# Substitutions in a minibinder against a Pirellulaceae response regulator receiver domain

The target is a Pirellulaceae protein containing a signal transduction response regulator receiver domain.

Target sequence: MSSKFEVLSAEDDPDIQFAIEIVLTQAGYGVTKVSNGRELLHVAGATRPDMILLDLRMPIVSGQEALAILKEDVATESIPVVVLSASPGDCASMLDQGADFFFSKPFESQALLDAVDACKNKSDFH

Starting minibinder sequence: MKTAKEIYKKAREKGDEIKDLEEFAKELVKEILEKIPNILDMNKAMFKMTVYTAAIAAGKSNEEAQEIVKLALEILKNQ

The predicted pose of the binder on its target:
């Protein structure tokens, strides 16, 4: 019995988070939801998801701060990270910090599915 | 995998030099195929996301990046 490809979604807007969950679960992916950067760091270390969807604007610990910590920690540094942001200007700095892909908000369901599928293919490069 | 970071870095260097979207897409596809030669064996999602992310990193707008993805797919289709 194969385990599902598990996506950890860090998003504090409940409507966006609900939409992400619906799209991904209908495609057959497992989804774990967190709503702030502290919760993201804890759950990522504890569950070791197959990828992370990371919103940059979150309370407590920002998405940018969380990304830096994820990529400095041996337990989580290999987990692919896709950054979501309403500001394309964030993209270059997030890539410098170790993000794998970026896409803008608002997004279409297909963009979300493409990002997850790309992360599955990226892990196959190992 | 670190090869995507090199693609993003190269795209950022070329972003101000190449204003024509079709020319930018051609150079980007060339760089991707040189750095990730097996990407053609992968599904289109990896290629599309790499192209989109590289275009955004290079300073293109969301609309320009989406057009670059369409152009890159056409270039790949004609290879």
């Amino acid at each position: 019995m194969s385990s599902k490809f598990e996506v950890l979604s860090a998003e504090d807007d409940p409507d966006i988070q609900f939409a992400i969950e619906i799209v991904l679960t209908q495609a057959g992916y497992g989804v774990t939801k967190v709503s702030n950067g502290r919760e993201l760091l804890h759950v990522a270390g504890a569950t070791r998801p197959d990828m992370i969807l990371l919103d940059l604007r979150m309370p407590i610990v920002s998405g940018q701060e969380a990304l830096a910590i994820l990529k400095e920690d041996v337990a989580t540094e290999s987990i692919p990270v896709v950054v979501l942001s309403a500001s394309p200007g964030d993209c270059a700095s997030m890539l410098d910090q170790g993000a794998d892909f970026f896409f803008s908000k608002p997004f279409e369901s297909q963009a979300l599915l493409d990002a997850v599928d790309a992360c599955k293919n990226k892990s196959d490069f190992h | 995998m670190k090869t995507a970071k090199e693609i993003y870095k190269k795209a950022r260097e070329k972003g101000d030099e190449i204003k024509d979207l079709e020319e930018f897409a051609k150079e980007l596809v060339k760089e991707i195929l040189e750095k990730i030669p097996n990407i053609l064996d992968m599904n289109k999602a990896m290629f599309k996301m790499t192209v989109y992310t590289a275009a955004i990193a290079a300073g293109k707008s969301n609309e320009e990046a989406q057009e670059i993805v369409k152009l890159a797919l056409e270039i790949l289709k004609n290879q």

All structures and binding outcomes described here are computed, and none comes from a measurement.

Step 1. In binder helix 3, Asn43 to Leu and Met49 to Asn are together computed to be strongly unfavorable. Originally, Asn43 hydrogen-bonds to target Asp117, and Met49 nestles among target Phe101, Phe103, Asp114, Ala115 and Ala118. The variant cannot be placed reliably on the target. A short polar amide probably suits that largely hydrophobic patch poorly, although neither substitution is tested alone.

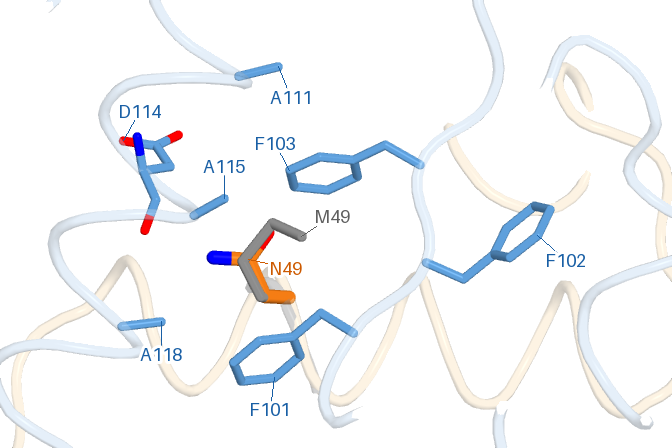
Binder Met49 to Asn near target Phe101, Phe103, Asp114, Ala115 and Ala118, with the old side chain gray, the new one orange and target residues blue. These views use one predicted model apiece and draw its polar contacts as dashes; only those that persist from model to model count as bonds in the text.

Step 2. Ala45 to Asn and Thr53 to Ile, also in binder helix 3, come out far behind in the prediction. Ala45 lies against target Asp114 and Asp117, while Thr53 touches target Leu95 and Phe101 and hydrogen-bonds to the Phe102 backbone. No dependable complex emerges, perhaps because both replacements add bulk and isoleucine has no hydroxyl for that bond.

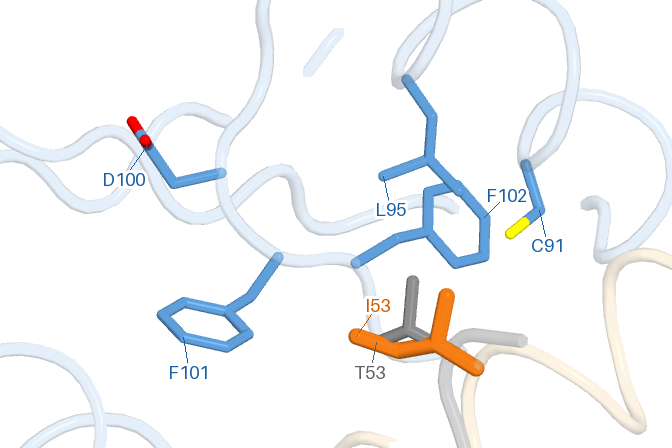
Binder Thr53 to Ile near target Leu95, Phe101 and Phe102.

Step 3. Pairing Lys48 to Gln with Tyr52 to Phe in binder helix 3 is computed to be unfavorable. Neutral Gln48 gives up the salt bridge to target Asp114. Phe52 loses the hydrogen bond to target Ser104 and only grazes target Phe102 and Phe103, where tyrosine rested. Other helix 3 contacts also disappear, suggesting that these polar interactions help seat the helix.

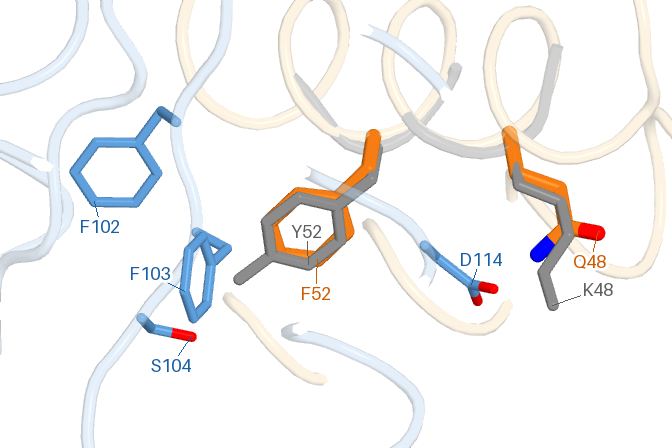
Binder Tyr52 to Phe and Lys48 to Gln, with target Phe102, Phe103, Ser104 and Asp114.

Step 4. The binder with Arg12 to Pro and Asn43 to Ala falls far behind in the prediction. Arg12, in helix 1, had met target Ala92 and formed a salt bridge with target Asp96, while Asn43 had bonded to target Asp117. Neither replacement can supply these polar interactions, and proline may distort the middle of the helix. The modelled binding arrangement is uncertain.

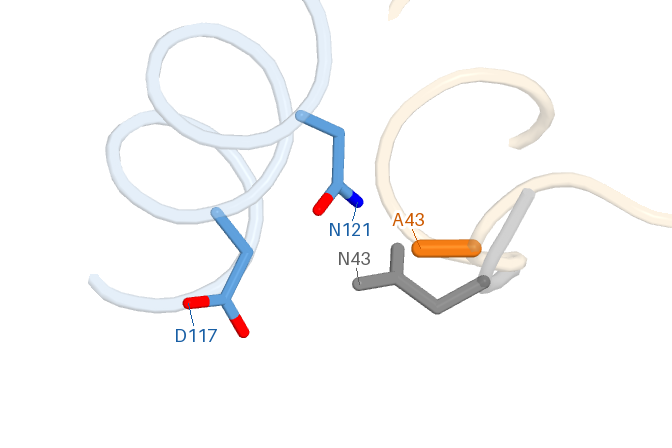
Binder Asn43 to Ala near target Asp117 and Asn121.

Step 5. The binder loop substitutions Ile36 to Met and Asn38 to Gln come out about level in the prediction. Both original residues touch target Phe125. Gln38 keeps that contact, whereas Met36 makes no lasting one, so this loop appears to tolerate some change. The starting sequence remains the best design so far.

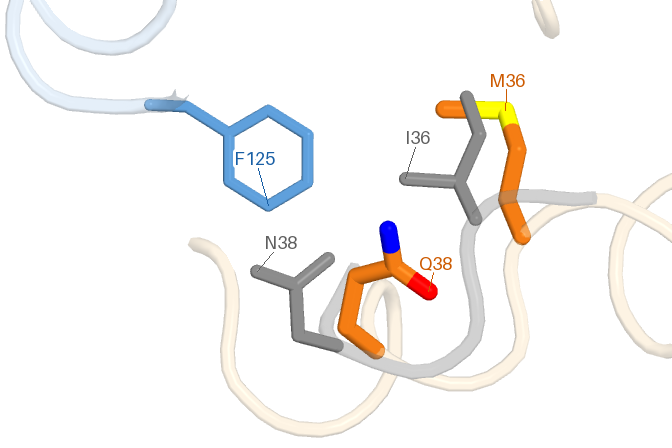
Binder Asn38 to Gln and Ile36 to Met beside target Phe125.

Step 6. Binder Ile36 to Val, in the loop, and Met42 to Glu, in helix 3, are computed to be favorable, and both are carried forward. Val36 still meets target Phe125, but Glu42 gives up methionine's contacts with target Asn121 and Phe125. Binder Met1 leaves Phe125 for target Asp100 and bonds through its backbone to target His126. Binder Met46 gains target Lys122, while binder Asn43 loses its bond to target Asp117. The benefit may lie in this rearrangement, since the substituted residues' own contacts do not explain it.

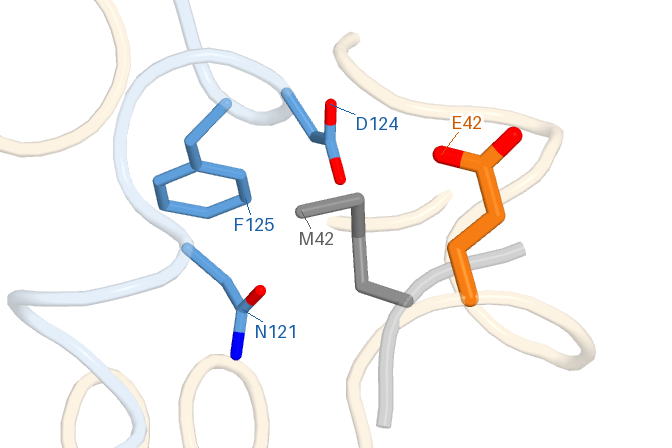
Binder Met42 to Glu near target Asn121, Asp124 and Phe125.

Step 7. Binder Arg12 to Lys with Lys48 to Tyr comes out far behind the best design so far in the prediction. Lys12 preserves the salt bridge to target Asp96 but not the contact with target Ala92. Tyr48 merely brushes target Asp114, and binder Met1 loses its bond to target His126. Removing the positive charge opposite Asp114 plausibly contributes, as in step 3.

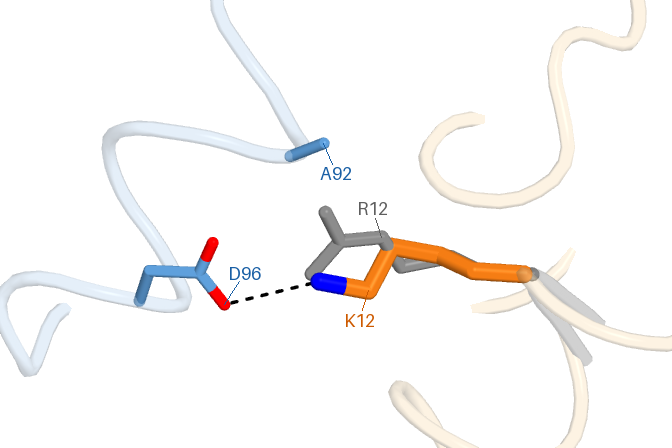
Binder Arg12 to Lys near target Ala92 and Asp96.

Step 8. Combining binder Arg12 to Tyr and Thr53 to Trp is computed to be highly unfavorable. The changes remove the charge paired with target Asp96 and the hydroxyl bonded to the target Phe102 backbone. Tryptophan may also be too large for threonine's place, though there is no trustworthy bound structure to inspect.

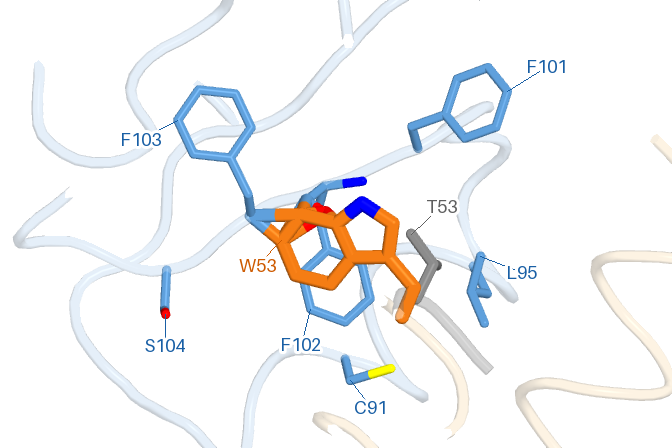
Binder Thr53 to Trp among target Cys91, Leu95, Phe101 and Phe102.

Step 9. In binder helix 1, Tyr8 to Met and Arg12 to Phe come out behind in the prediction. Tyr8 had rested on target Leu95 and hydrogen-bonded to the target Asp100 backbone; Met8 touches target Phe101 instead. Phe12 retains target Ala92 but cannot pair with Asp96. Binder Lys5 gains a salt bridge to target Asp100, which apparently does not offset the losses.

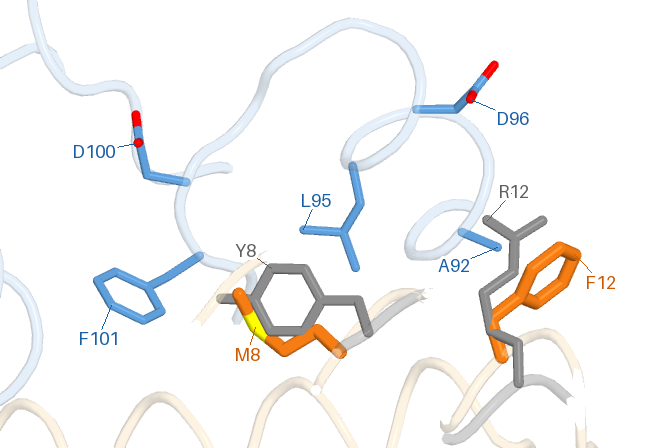
Binder Tyr8 to Met and Arg12 to Phe, with target Ala92, Leu95, Asp96, Asp100 and Phe101.

Step 10. Binder Tyr8 to His and Val36 to Leu are computed to be strongly unfavorable. His8 contacts target Leu95 and Phe101, and Leu36 stays against target Phe125. However, the bond to the target Asp100 backbone is gone, as is that between binder Met1 and target His126. Histidine may be too short to stand in for tyrosine's hydroxyl.

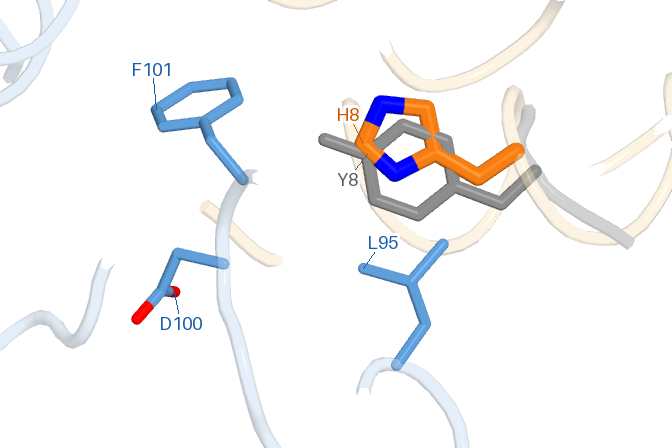
Binder Tyr8 to His near target Leu95, Asp100 and Phe101.

Step 11. The prediction puts Lys2 to Gln with Tyr8 to Leu, both in binder helix 1, far behind. Position 2 only skims target His126 before and after. Leu8 keeps target Leu95 but cannot bond to the target Asp100 backbone, and binder Met1 also parts from Asp100. Hydrophobic contact alone seems insufficient at position 8.

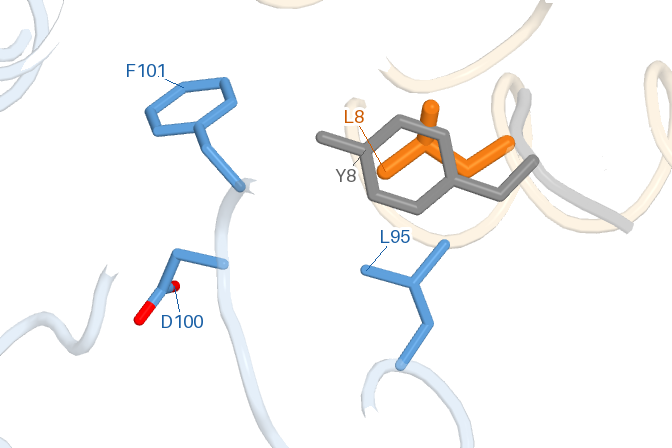
Binder Tyr8 to Leu near target Leu95, Asp100 and Phe101.

Step 12. Ala45 to Leu and Ala57 to Asp, in binder helix 3, are computed to be very unfavorable. Ala45 had fitted against target Asp114 and Asp117, with Ala57 just reaching target Cys91, Ala92 and Leu95. The variant has no well-defined placement. Leucine may crowd the interface, and aspartate may bring a charge too near a nonpolar surface.

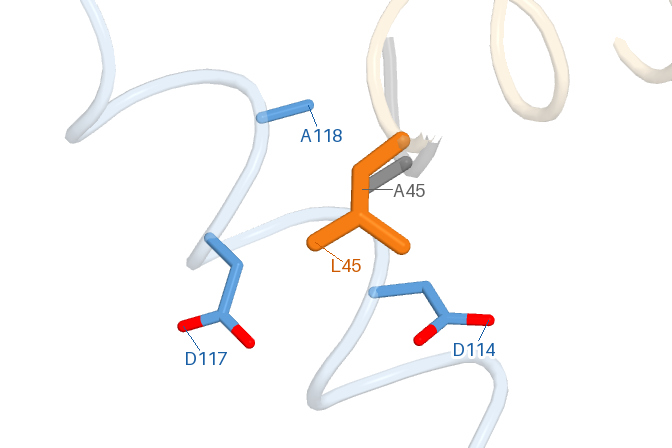
Binder Ala45 to Leu near target Asp114, Asp117 and Ala118.

Step 13. With Tyr8 to Phe and Tyr52 to Lys, the binder comes out behind in the prediction. Phe8 holds on to target Leu95 but lacks the hydroxyl for the target Asp100 backbone. Lys52 makes only glancing contact with target Phe102 and Phe103, and binder Met1 loses its links to target Asp100 and His126. Either the missing hydroxyl or the missing ring could be responsible.

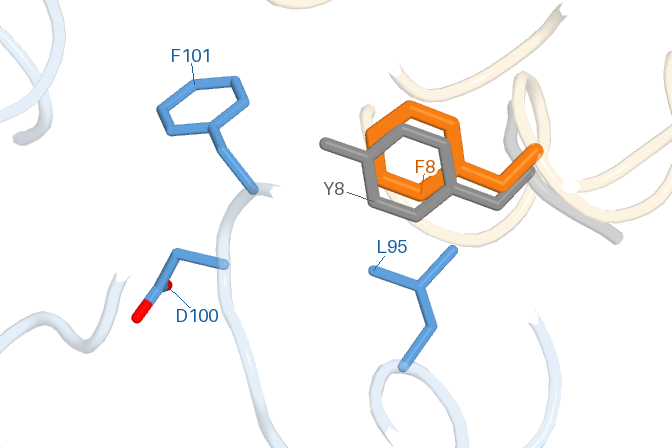
Binder Tyr8 to Phe near target Leu95, Asp100 and Phe101.

Step 14. Binder Lys5 to Ile, in helix 1, and Thr50 to Ser, in helix 3, are computed to be unfavorable. Both positions remain marginal, near target Leu95 and Phe101 respectively. The cost may be indirect: binder Met1 loses its interactions with target Asp100 and His126, and binder Met46 no longer rests on target Phe101.

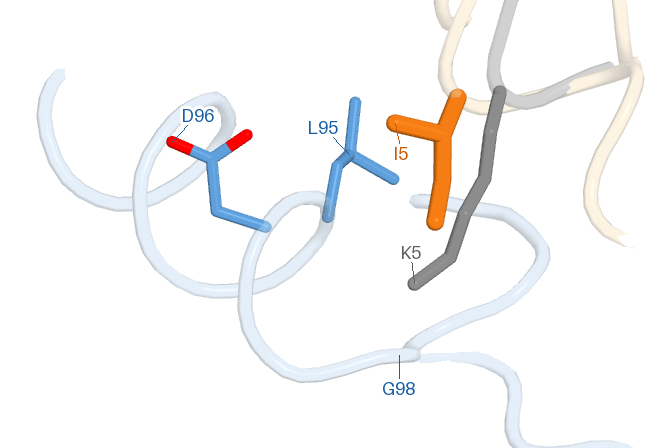
Binder Lys5 to Ile near target Leu95, Asp96 and Gly98.

Step 15. Binder Ala4 to Val plus Thr53 to Leu lands far behind in the prediction. Ala4, in helix 1, had touched target Phe125, but the new contacts cannot be assigned with confidence. Leucine cannot reproduce threonine's bond to the target Phe102 backbone, a possible cause shared with steps 2 and 8.

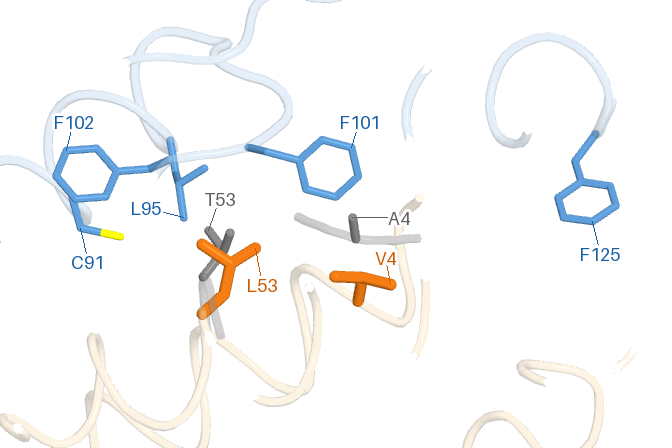
Binder Thr53 to Leu and Ala4 to Val, with target Leu95, Phe101, Phe102 and Phe125.

Step 16. Binder Ala4 to Asp and Ala57 to Ile are computed to be unfavorable by a wide margin. Asp4 trades contact with target Phe125 for a salt bridge to target Lys122, and Ile57 settles against target Ala92 and Leu95. Meanwhile, binder Arg12 loses Ala92, and binder Met1 loses its links to target Asp100 and His126. The new interactions may displace more useful ones.

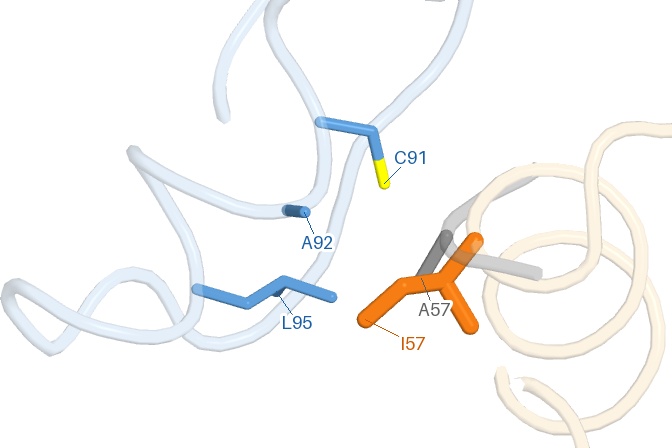
Binder Ala57 to Ile near target Cys91, Ala92 and Leu95.

Step 17. In binder helix 3, Asn43 to Gln and Met46 to Arg come out ahead in the prediction, and both are kept. Gln43 touches target Asn121 more lightly than asparagine did. Arg46 preserves methionine's contacts with target Phe101, Ala118 and Phe125 and adds hydrogen bonds to the target backbone at Ala118 and Asn121. Arginine's nonpolar stem and hydrogen-donating tip plausibly suit this mixed surface, even though binder Met1 loses its bond to target His126.

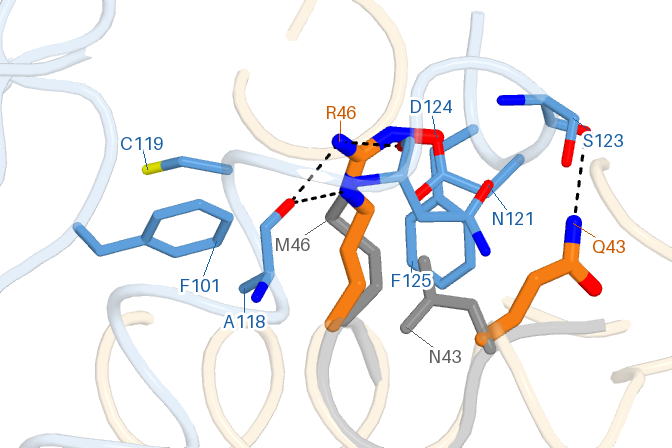
Binder Met46 to Arg and Asn43 to Gln, with target Phe101, Ala118, Asn121, Asp124 and Phe125.

Step 18. Thr3 to Ile and Ala4 to Pro, in binder helix 1, are computed to be favorable and are retained. Ile3 keeps threonine's contact with target Phe125 and adds target His126, including a hydrogen bond between their backbones. Pro4 lies against target Phe101 and Phe125, whereas Ala4 had no persistent contact after step 17. The backbones of binder Met1 and Lys2 gain bonds to target Asp100 and His126 respectively, although binder Arg46 loses its bond to target Asn121. Proline is often tolerated in a helix's first turn, and the pair may organize the binder's N-terminus against the target's tail.

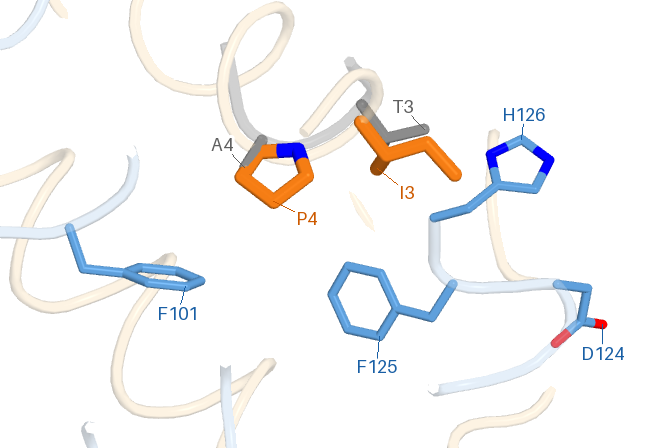
Binder Thr3 to Ile and Ala4 to Pro, with target Phe101, Asp124, Phe125 and His126.

The best design overall combines Thr3 to Ile, Ala4 to Pro, Ile36 to Val, Met42 to Glu, Asn43 to Gln and Met46 to Arg. It comes out far ahead of the start in the prediction, with a confidently modelled interface.

Final sequence: MKIPKEIYKKAREKGDEIKDLEEFAKELVKEILEKVPNILDEQKARFKMTVYTAAIAAGKSNEEAQEIVKLALEILKNQ

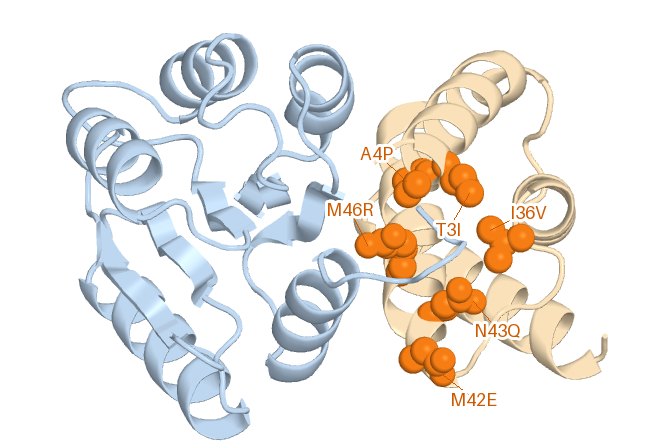
The whole final complex, with the target pale blue, the binder pale orange and side chains that differ from the start as orange spheres.

The predictions favor a binder whose helix 3 covers the target strand from Phe101 to Ser104 and its flanking helices. On the binder, this means hydrophobic Met49 and Ile56, aromatic Tyr52 with a hydroxyl for target Ser104, small Ala45, and compact Thr53 bonded to the target Phe102 backbone. Binder Tyr8 supplies both a ring for target Leu95 and a hydroxyl for the target Asp100 backbone. Positive side chains at binder positions 5, 12 and 48 pair with target Asp100, Asp96 and Asp114 respectively. Around target Phe125, the predictions favor nonpolar binder Ile3, Pro4 and Val36, with binder Arg46 and Gln43 bonding to the nearby target backbone.

The predictions disfavor designs that enlarge binder positions 45 or 53, put a short polar residue at 49, replace Tyr8, Tyr52 or Ala57, remove the salt bridges, or place proline in the middle of helix 1. Because every step changes two residues, these preferences for individual positions remain inferences.